Engineer: The target is a CYTH domain-containing protein. What is the site like?

Analyst: It spans an exposed strand near the N-terminus, a neighboring helical surface, and a sheet rich in lysine, arginine and tyrosine.

Engineer: Here is the target: MPSNVEIKARVSDPVLLAQRVAELSQSEGTIIRQRDTFFNCSQGRLKLRDFMNGSGQLIFYKRPDSDGPKLSQYSISPTSDPPSLQVVLADALGVKGQVQKVRQLFLIGQTRVHLDTVEGLGHYMELEVVMRPEQSVEEGQQIAVNLMQQLGVSEENLVTGAYMDLILKGPAPAVPL

And the starting 75-residue minibinder: GSRRLSEEEFEEFLRENGLEIDDDDDDFDDEDLENYSYDDVSLEELQRAAAALKASGGKIPLVIRFGNIRIRPRQ

The predicted pose of the binder on its target:
């Protein structure tokens, strides 16, 4: 079974990080623009992914915290008119939230590096170490940690969770008792 | 041979080992939309993942991903 070792971090200096990643990958990266609109849906998670280029996908899957059918199963319907579909679904269901981001993709060895600018939330990065079958998770972790150090990503900035969930919590993570 | 788990057995394995599903659906490539179900991951693969995440000491919030299934130490 193919597997990845992944980390996500907040980025305080996105310009410096982009310079370091571009240098290590010897590439300018690939730009992806994406707006996910999440609608209220009692049966699971329903989102419209707008690629901001006249195409998009309506995506449904079961929510992770319910006893419903298989959580990992996606139903996907492509659309050639995401703005109109967004209006219809927003009117019919209401909008839970929206995540708009610009992502820059790089490859450094077996590691995919993602530099994200998330509207209303800030700058984030992800490392995805694509494991070979003979490699242990410990080896993958070491690859990720070594690259974090080369890129200047500190452990205190590591985070977990989807951008939609981070947005719903708000910009300040401090939850006083 | 490799044993496949029911959904309930999969969830119980995660709970027993201090693991959870990471509901990060910020999809970046075709692999993130690959439809794997809980029974595509063998018990042996889950046991190795659990052991590795435990050995990391929980200091780094590491995620192990099998297609669209993302596993991390947490509560």
């Amino acid at each position: 079974m193919p597997s990845n070792v992944e980390i996500k971090a907040r980025v305080s200096d996105p310009v410096l990080l982009a310079q370091r990643v571009a240098e290590l990958s010897q590439s300018e990266g690939t730009i992806i623009r994406q707006r996910d609109t999440f609608f209220n849906c009692s049966q699971g998670r329903l989102k419209l992914r707008d690629f901001m280029n006249g195409s998009g996908q309506l995506i449904f899957y079961k929510r992770p915290d319910s006893d419903g059918p298989k959580l990992s199963q996606y139903s996907i319907s492509p659309t050639s008119d995401p703005p109109s579909l967004q209006v219809v679904l927003a009117d019919a269901l209401g909008v839970k939230g929206q995540v708009q981001k610009v992502r820059q993709l790089f490859l450094i060895g077996q590691t995919r590096v993602h530099l994200d600018t998330v509207e209303g939330l800030g700058h984030y990065m992800e490392l995805e170490v694509v494991m070979r079958p003979e490699q242990s998770v410990e080896e993958g972790q070491q690859i990720a940690v070594n690259l974090m150090q080369q890129l200047g990503v500190s452990e205190e900035n590591l985070v977990t969770g989807a951008y939609m969930d981070l947005i719903l919590k708000g910009p300040a993570p401090a939850v006083p008792l | 041979g490799s044993r496949r788990l029911s959904e309930e057995e999969f969830e119980e394995f995660l709970r027993e080992n201090g693991l959870e599903i990471d509901d990060d659906d910020d999809d970046f490539d075709d692999e993130d939309l690959e439809n794997y179900s809980y029974d595509d991951v063998s018990l042996e693969e889950l046991q190795r993942a659990a052991a590795a995440l435990k050995a990391s000491g929980g200091k780094i919030p590491l995620v192990i991903r099998f297609g669209n299934i993302r596993i991390r130490p947490r509560q």

Analyst: The structures are computed, not measured, so read every effect on binding as a prediction. Each round's replacements go into the template, the best binder so far.

Engineer: Should I expect L62I, I64R and R70N to boost binding?

Analyst: No, expect a decline. In the template, loop residue Leu62 rests on the target's Val5 and Gln141, while strand residues Ile64 and Arg70 meet its Val137 and Glu6. The variant has no reliable pose. Putting charge against a valine or losing the Glu6 salt bridge could be responsible.

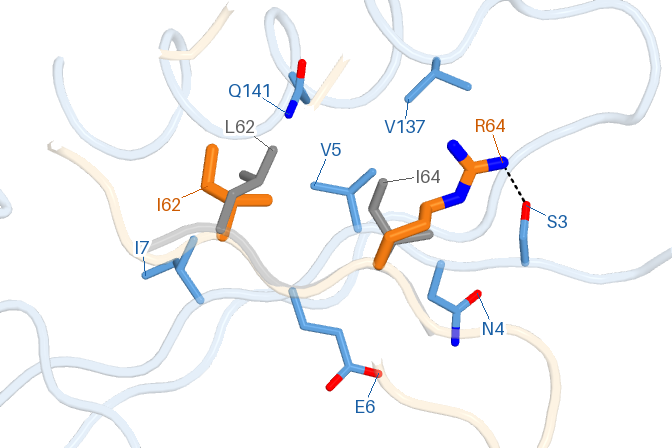
L62I and I64R near target Val5, Val137 and Gln141, with old side chains gray, new ones orange and target residues blue. Throughout, dashed lines are the polar contacts of just the one model drawn; the text goes by what most predictions agree on, which may be fewer bonds.

Engineer: Is the effect of the loop replacements D25N, D40E and L62M positive, negative or null?

Analyst: Null, as modeled. Asn25 gives up the aspartate's salt bridges to target Arg45 and Lys47, Met62 adds packing on target Ile7, and position 40 stays peripheral. Either those bridges are dispensable or the changes offset each other.

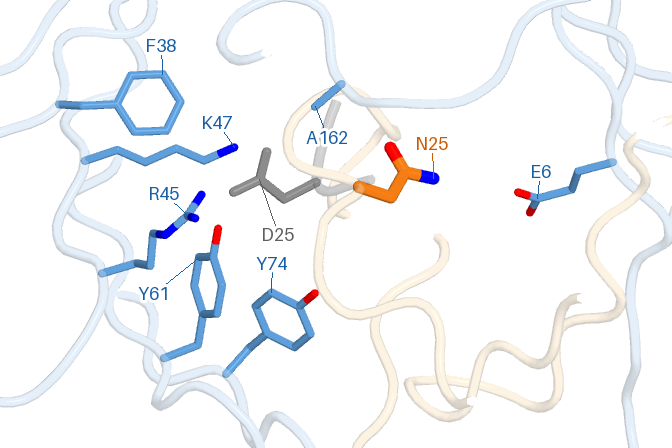
D25N with target Arg45, Lys47 and Tyr61.

Engineer: Is a variant with D24E, S37G and R72H a stronger binder than the template?

Analyst: No, it is predicted to be equivalent. Loop position 24 trades target Lys8 for Arg45 and Arg63, and the binder's Asp27 takes over Lys8. The acidic loop seems able to swap partners. Positions 37 and 72 have little contact either way.

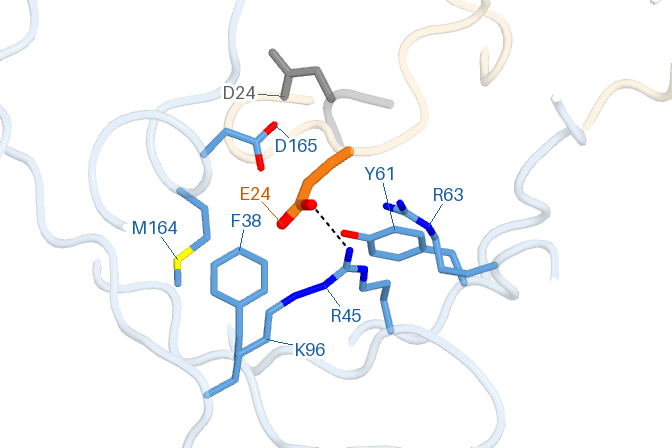
D24E with target Arg45 and Arg63, the old binder overlaid on the new pose.

Engineer: Should I expect D26E, L62I and I64M to help?

Analyst: No, expect no change. The longer loop acid at 26 pairs with target Arg49 and Lys101 instead of Lys8. Ile62 and Met64 keep the packing on target Gln141 and Val137. With isoleucine tolerated here, I64R or R70N better explains the first round.

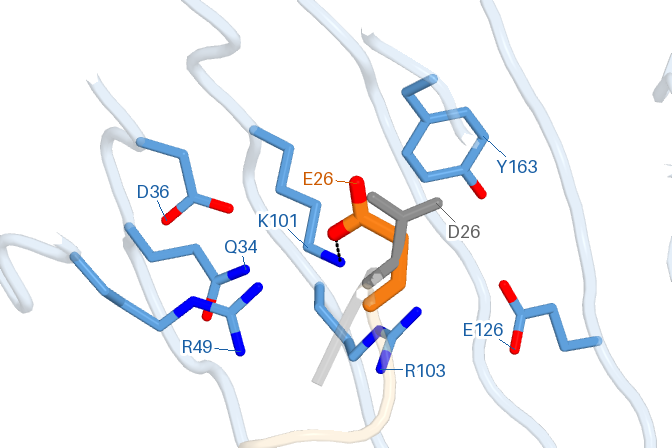
D26E with target Arg49, Lys101 and Tyr163.

Engineer: What effect do D24T, D27E and F66N have on affinity?

Analyst: A negative one is predicted, with no trustworthy pose. The template's Asp24 pairs with target Lys8, Asp27 is marginal, and Phe66 covers target Met1 and Ser3 from its strand. Exchanging that ring for a small amide may hurt, but it isn't tested alone.

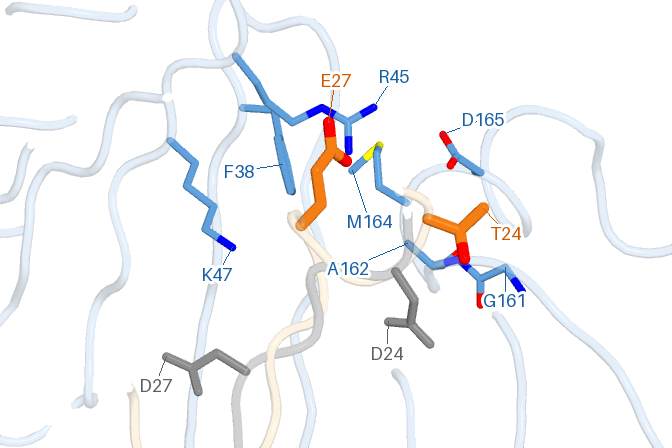
D27E and D24T near target Arg45, Lys47 and Ala162, the variant overlaid on the earlier pose.

Engineer: Is D24N alone a stronger binder?

Analyst: No, equivalent in the model. The salt bridge to target Lys8 becomes a hydrogen bond, and the repulsion from target Glu126 goes away. Those effects may cancel.

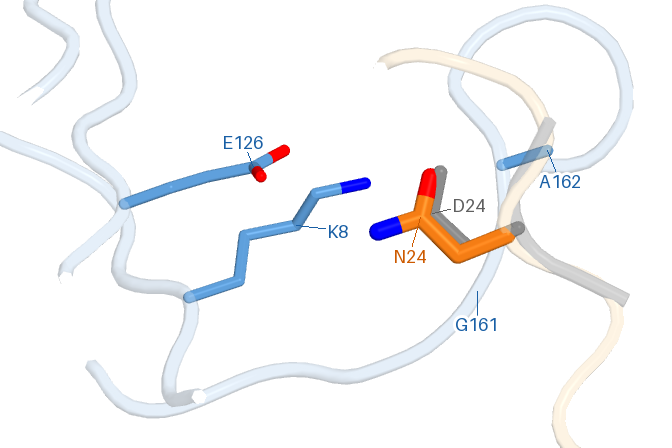
D24N with target Lys8, Glu126 and Gly161.

Engineer: Should I expect a boost from the loop replacements D23E, F28L and K59G?

Analyst: No, expect much the same binding. Glu23 finds target Arg63, position 28 moves from target Arg103 to Tyr74, and Gly59 hardly engages. The binder's Asp29 loses target Arg112, so this looks like another even trade. The starting design is still the template.

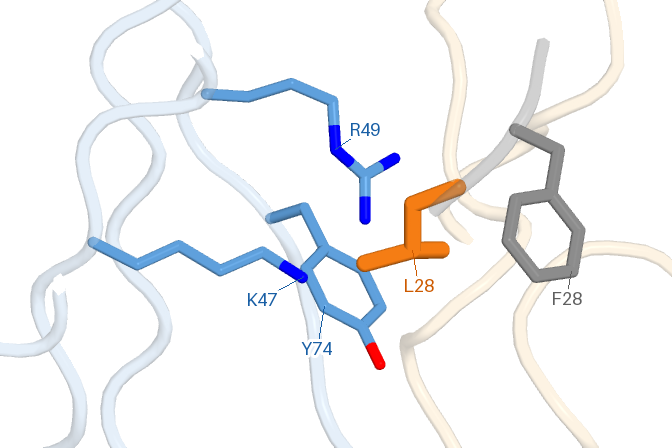
F28L with target Lys47, Arg49 and Tyr74, the old binder overlaid on the new pose.

Engineer: Is the effect of R48E positive, negative or null?

Analyst: Positive, by prediction. Arg48, in the binder's second helix, has no lasting contact, whereas Glu48 packs on target Val137. The binder's Arg65 also gains backbone bonding to target Ser3. Val137 lies at the start of a helix, where an acid is generally welcome, which may explain the gain. R48E joins the template.

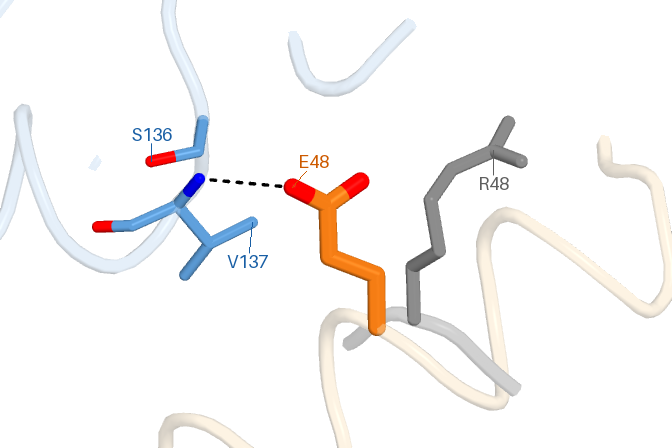
R48E with target Ser136 and Val137.

Engineer: Do S37T, E44S and V63I make a stronger binder?

Analyst: No, a comparable one is expected. Ile63 keeps the strand's backbone pairing with target Glu6 and adds some packing there. Thr37 only grazes target Leu71 and Gln73, and helix position 44 stays out of contact.

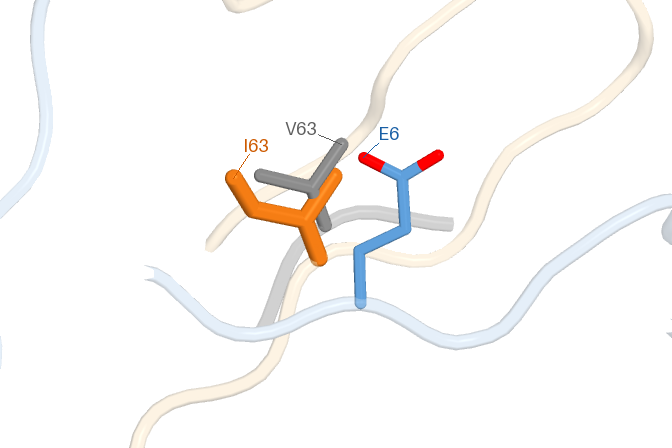
V63I with target Glu6.

Engineer: Should I expect D24N with I60L to boost binding?

Analyst: Yes, a boost is likely. Asn24 drops the target Lys8 bridge but stays on Gly161. Loop residue Leu60 keeps target Glu155 and leaves Leu158, while the binder's Asp22 gains a bond to target Gly161. D24N was neutral on the earlier template, so I60L or the combination may matter, though the contacts don't show why. Both carry forward.

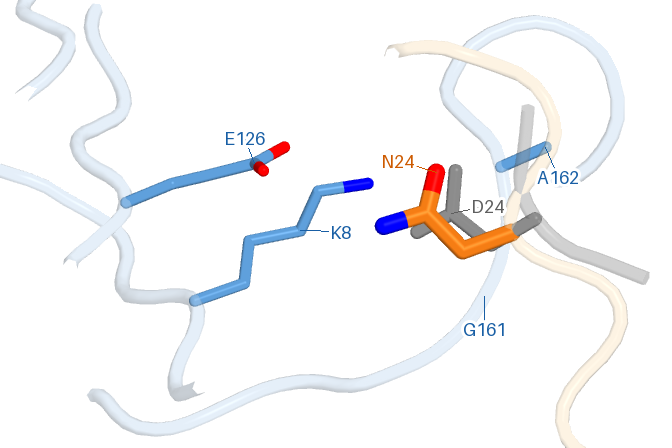
D24N with target Lys8, Gly161 and Ala162.

Engineer: What is the effect of D22G, A52L and R65P?

Analyst: Strongly negative in the prediction, with no dependable pose. The template's Arg65 pairs its backbone with target Ser3 and Asn4 and forms a salt bridge to Glu6. Proline lacks both the charge and the backbone NH, so it probably disrupts the strand. Losing Asp22's hydrogen bond, or crowding target Val137 with helix residue Leu52, could contribute.

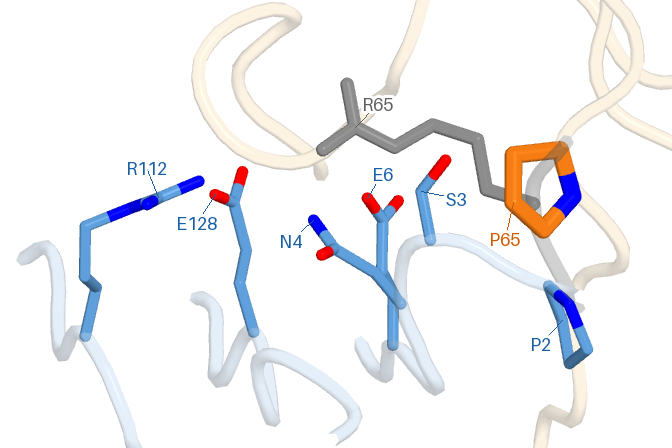
R65P near target Ser3, Asn4 and Glu6, the variant overlaid on the earlier pose.

Engineer: Is the D30P variant stronger than the template?

Analyst: No, it is predicted to be weaker. Loop residue Asp30 hydrogen-bonds to target Gln57 and packs on Ile76, and proline keeps only the packing. The binder's Asp25 also loses target Lys47. Those polar losses may be the cost on this template.

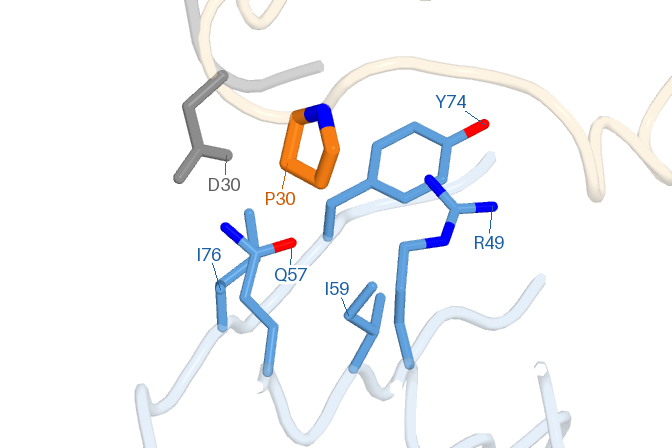
D30P with target Gln57 and Ile76.

Engineer: Should I expect S37T, S42P and A51R to improve binding?

Analyst: Yes, improvement is likely. Thr37 settles on target Gln73, loop residue Pro42 brushes target Met1, and helix residue Arg51 has no stable partner. The binder's Asn35 gains a bond to Gln73 too. The loop may sit better, but no single replacement earns the credit. All three are kept.

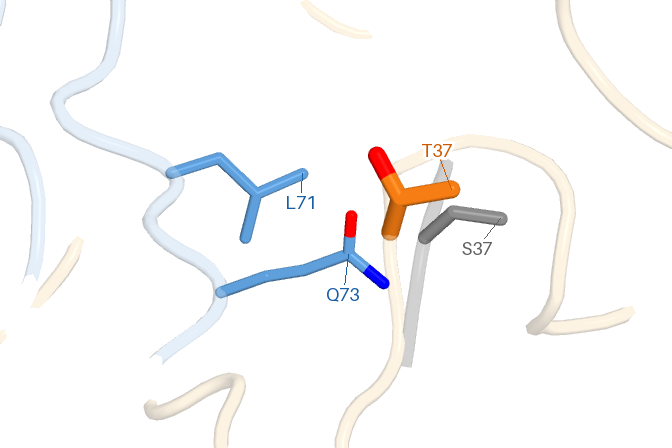
S37T with target Leu71 and Gln73.

Engineer: Are D23Y, N24D and S56A positive, negative or null together?

Analyst: Null, as computed. Tyr23 exchanges a salt bridge with target Arg63 for packing on Pro64 and Lys70. Asp24 regains both the attraction to target Lys8 and the repulsion from Glu126. Helix position 56 remains at the fringe.

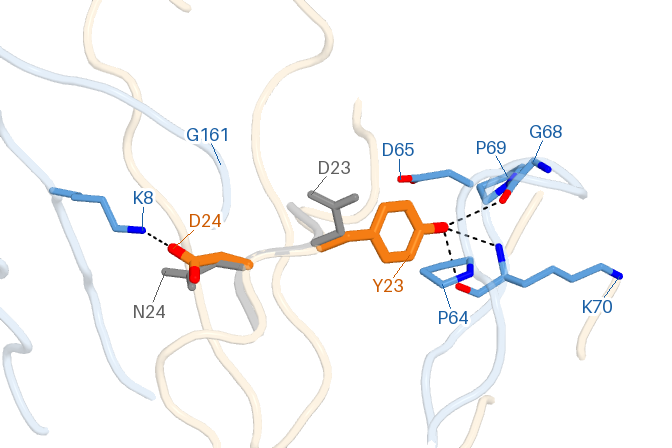
D23Y and N24D with target Lys8, Pro64 and Lys70.

Engineer: Do V63I and N68P give a stronger binder?

Analyst: No, a weaker one is predicted. Ile63 meets target Glu6 as valine does. Loop residue Pro68 stays on target Tyr74 but loses asparagine's hydrogen bond to the Ser72 backbone, and other binder bonds to target Gln73 and Tyr74 disappear. That makes N68P the likelier cause.

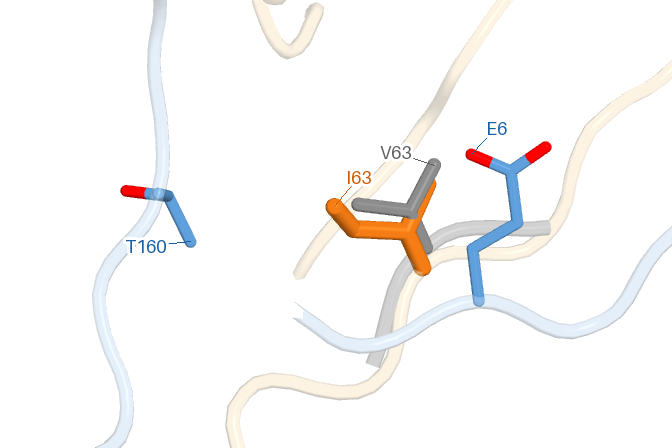
V63I with target Glu6 and Thr160.

Engineer: Should I expect D30P, E45K and V63I to boost binding?

Analyst: Yes, expect a gain. Helix position 45 switches its hydrogen bond from the backbone of target Met1 to that of Gln135, and Ile63 changes little. Pro30 packs on target Gln57 and Ile76. In this template Asp30 already lacks its Gln57 bond and sits near target Glu128, so replacing it may now cost less. All three enter the template, with their separate shares unknown.

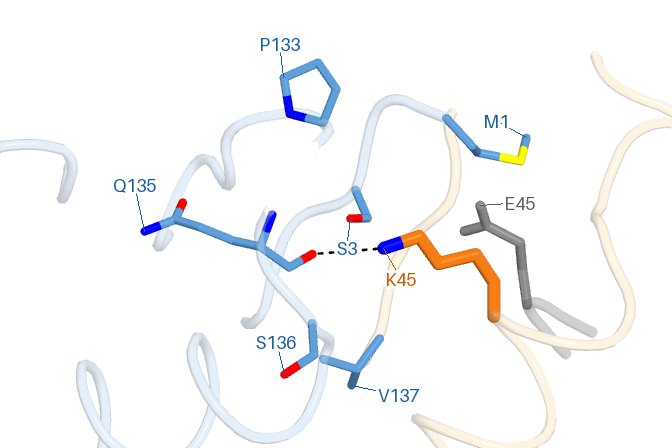
E45K with target Met1 and Gln135.

Engineer: What effect do S6N, A52V, S56A and P73L have on affinity?

Analyst: A positive one is predicted. Only Val52 holds steady contact, packing on target Val137, Glu138 and Gln141 as alanine does, though without the backbone bond to Gln141. The binder's Leu60 and Pro61 gain target Met148 and Thr160. A snugger fit is plausible, but the cause isn't isolated. All four are kept.

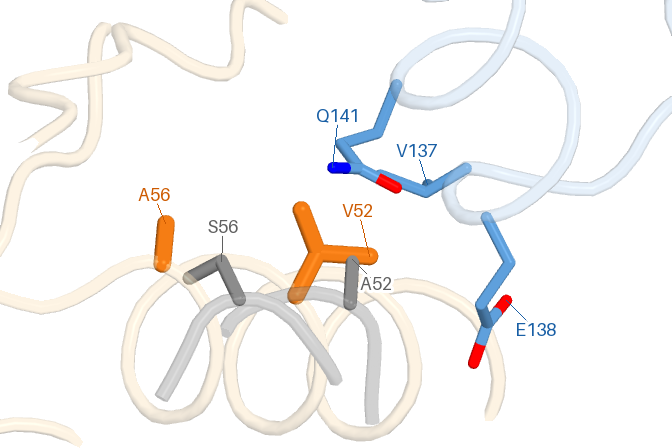
A52V and S56A with target Val137, Glu138 and Gln141.

Engineer: Is a variant with P42F, I64T and R65P stronger?

Analyst: No, it is predicted to be far weaker, and its pose is uncertain. The template's Pro42 rests on target Met1, Ile64 on Val5 and Val137, and Arg65 pairs with Asn4. Threonine offers less hydrophobic surface, and proline again threatens the strand pairing. Both large drops share R65P, though never alone.

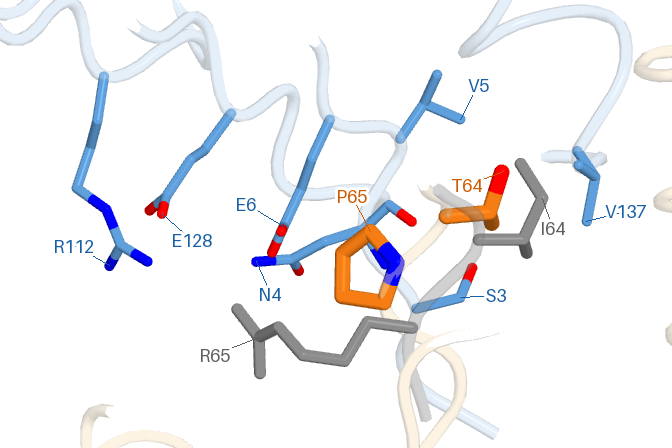
R65P and I64T near target Asn4, Val5 and Val137, the variant overlaid on the earlier pose.

Engineer: Which design comes out best?

Analyst: The one completed by S6N, A52V, S56A and P73L. It is predicted to bind far better than the start, with a confidently modeled interface: GSRRLNEEEFEEFLRENGLEIDDNDDDFDPEDLENYTYDDVPLEKLQEAARVLKAAGGKLPLIIRFGNIRIRLRQ

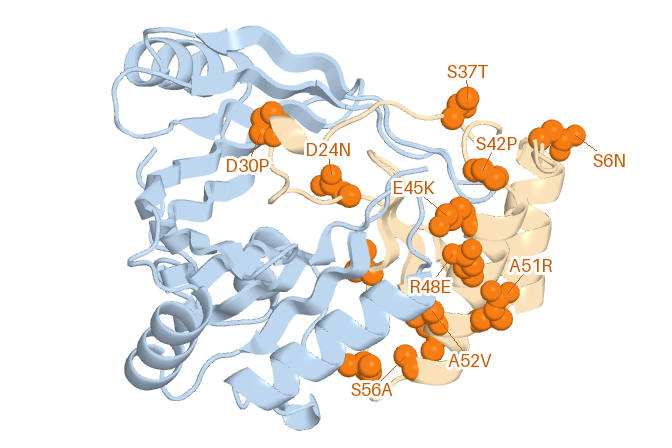
The final complex, with the target pale blue, the binder pale orange and side chains that differ from the start as orange spheres.

Engineer: So what does this target want from a binder?

Analyst: The predictions favor a strand at binder positions 63 to 65 paired with target Asn4 and Glu6, with Arg65 and Arg70 countering Glu6's charge. They favor hydrophobic side chains at 62, 64 and 66, facing target Gln141, Val5, Val137 and Met1. On the binder's helix, glutamate at 48 has the clearest support, and the best design sets a compact valine at 52 against the same target helix.

The binder's acidic loop suits target Lys8, Arg45 and Arg49, although its individual pairings seem interchangeable. Asn68 looks worth keeping for its bond to target Ser72, and Pro30 depends on its surroundings. The predictions argue most against proline at 65, and more tentatively against proline at 68 or polar side chains at 64 and 66.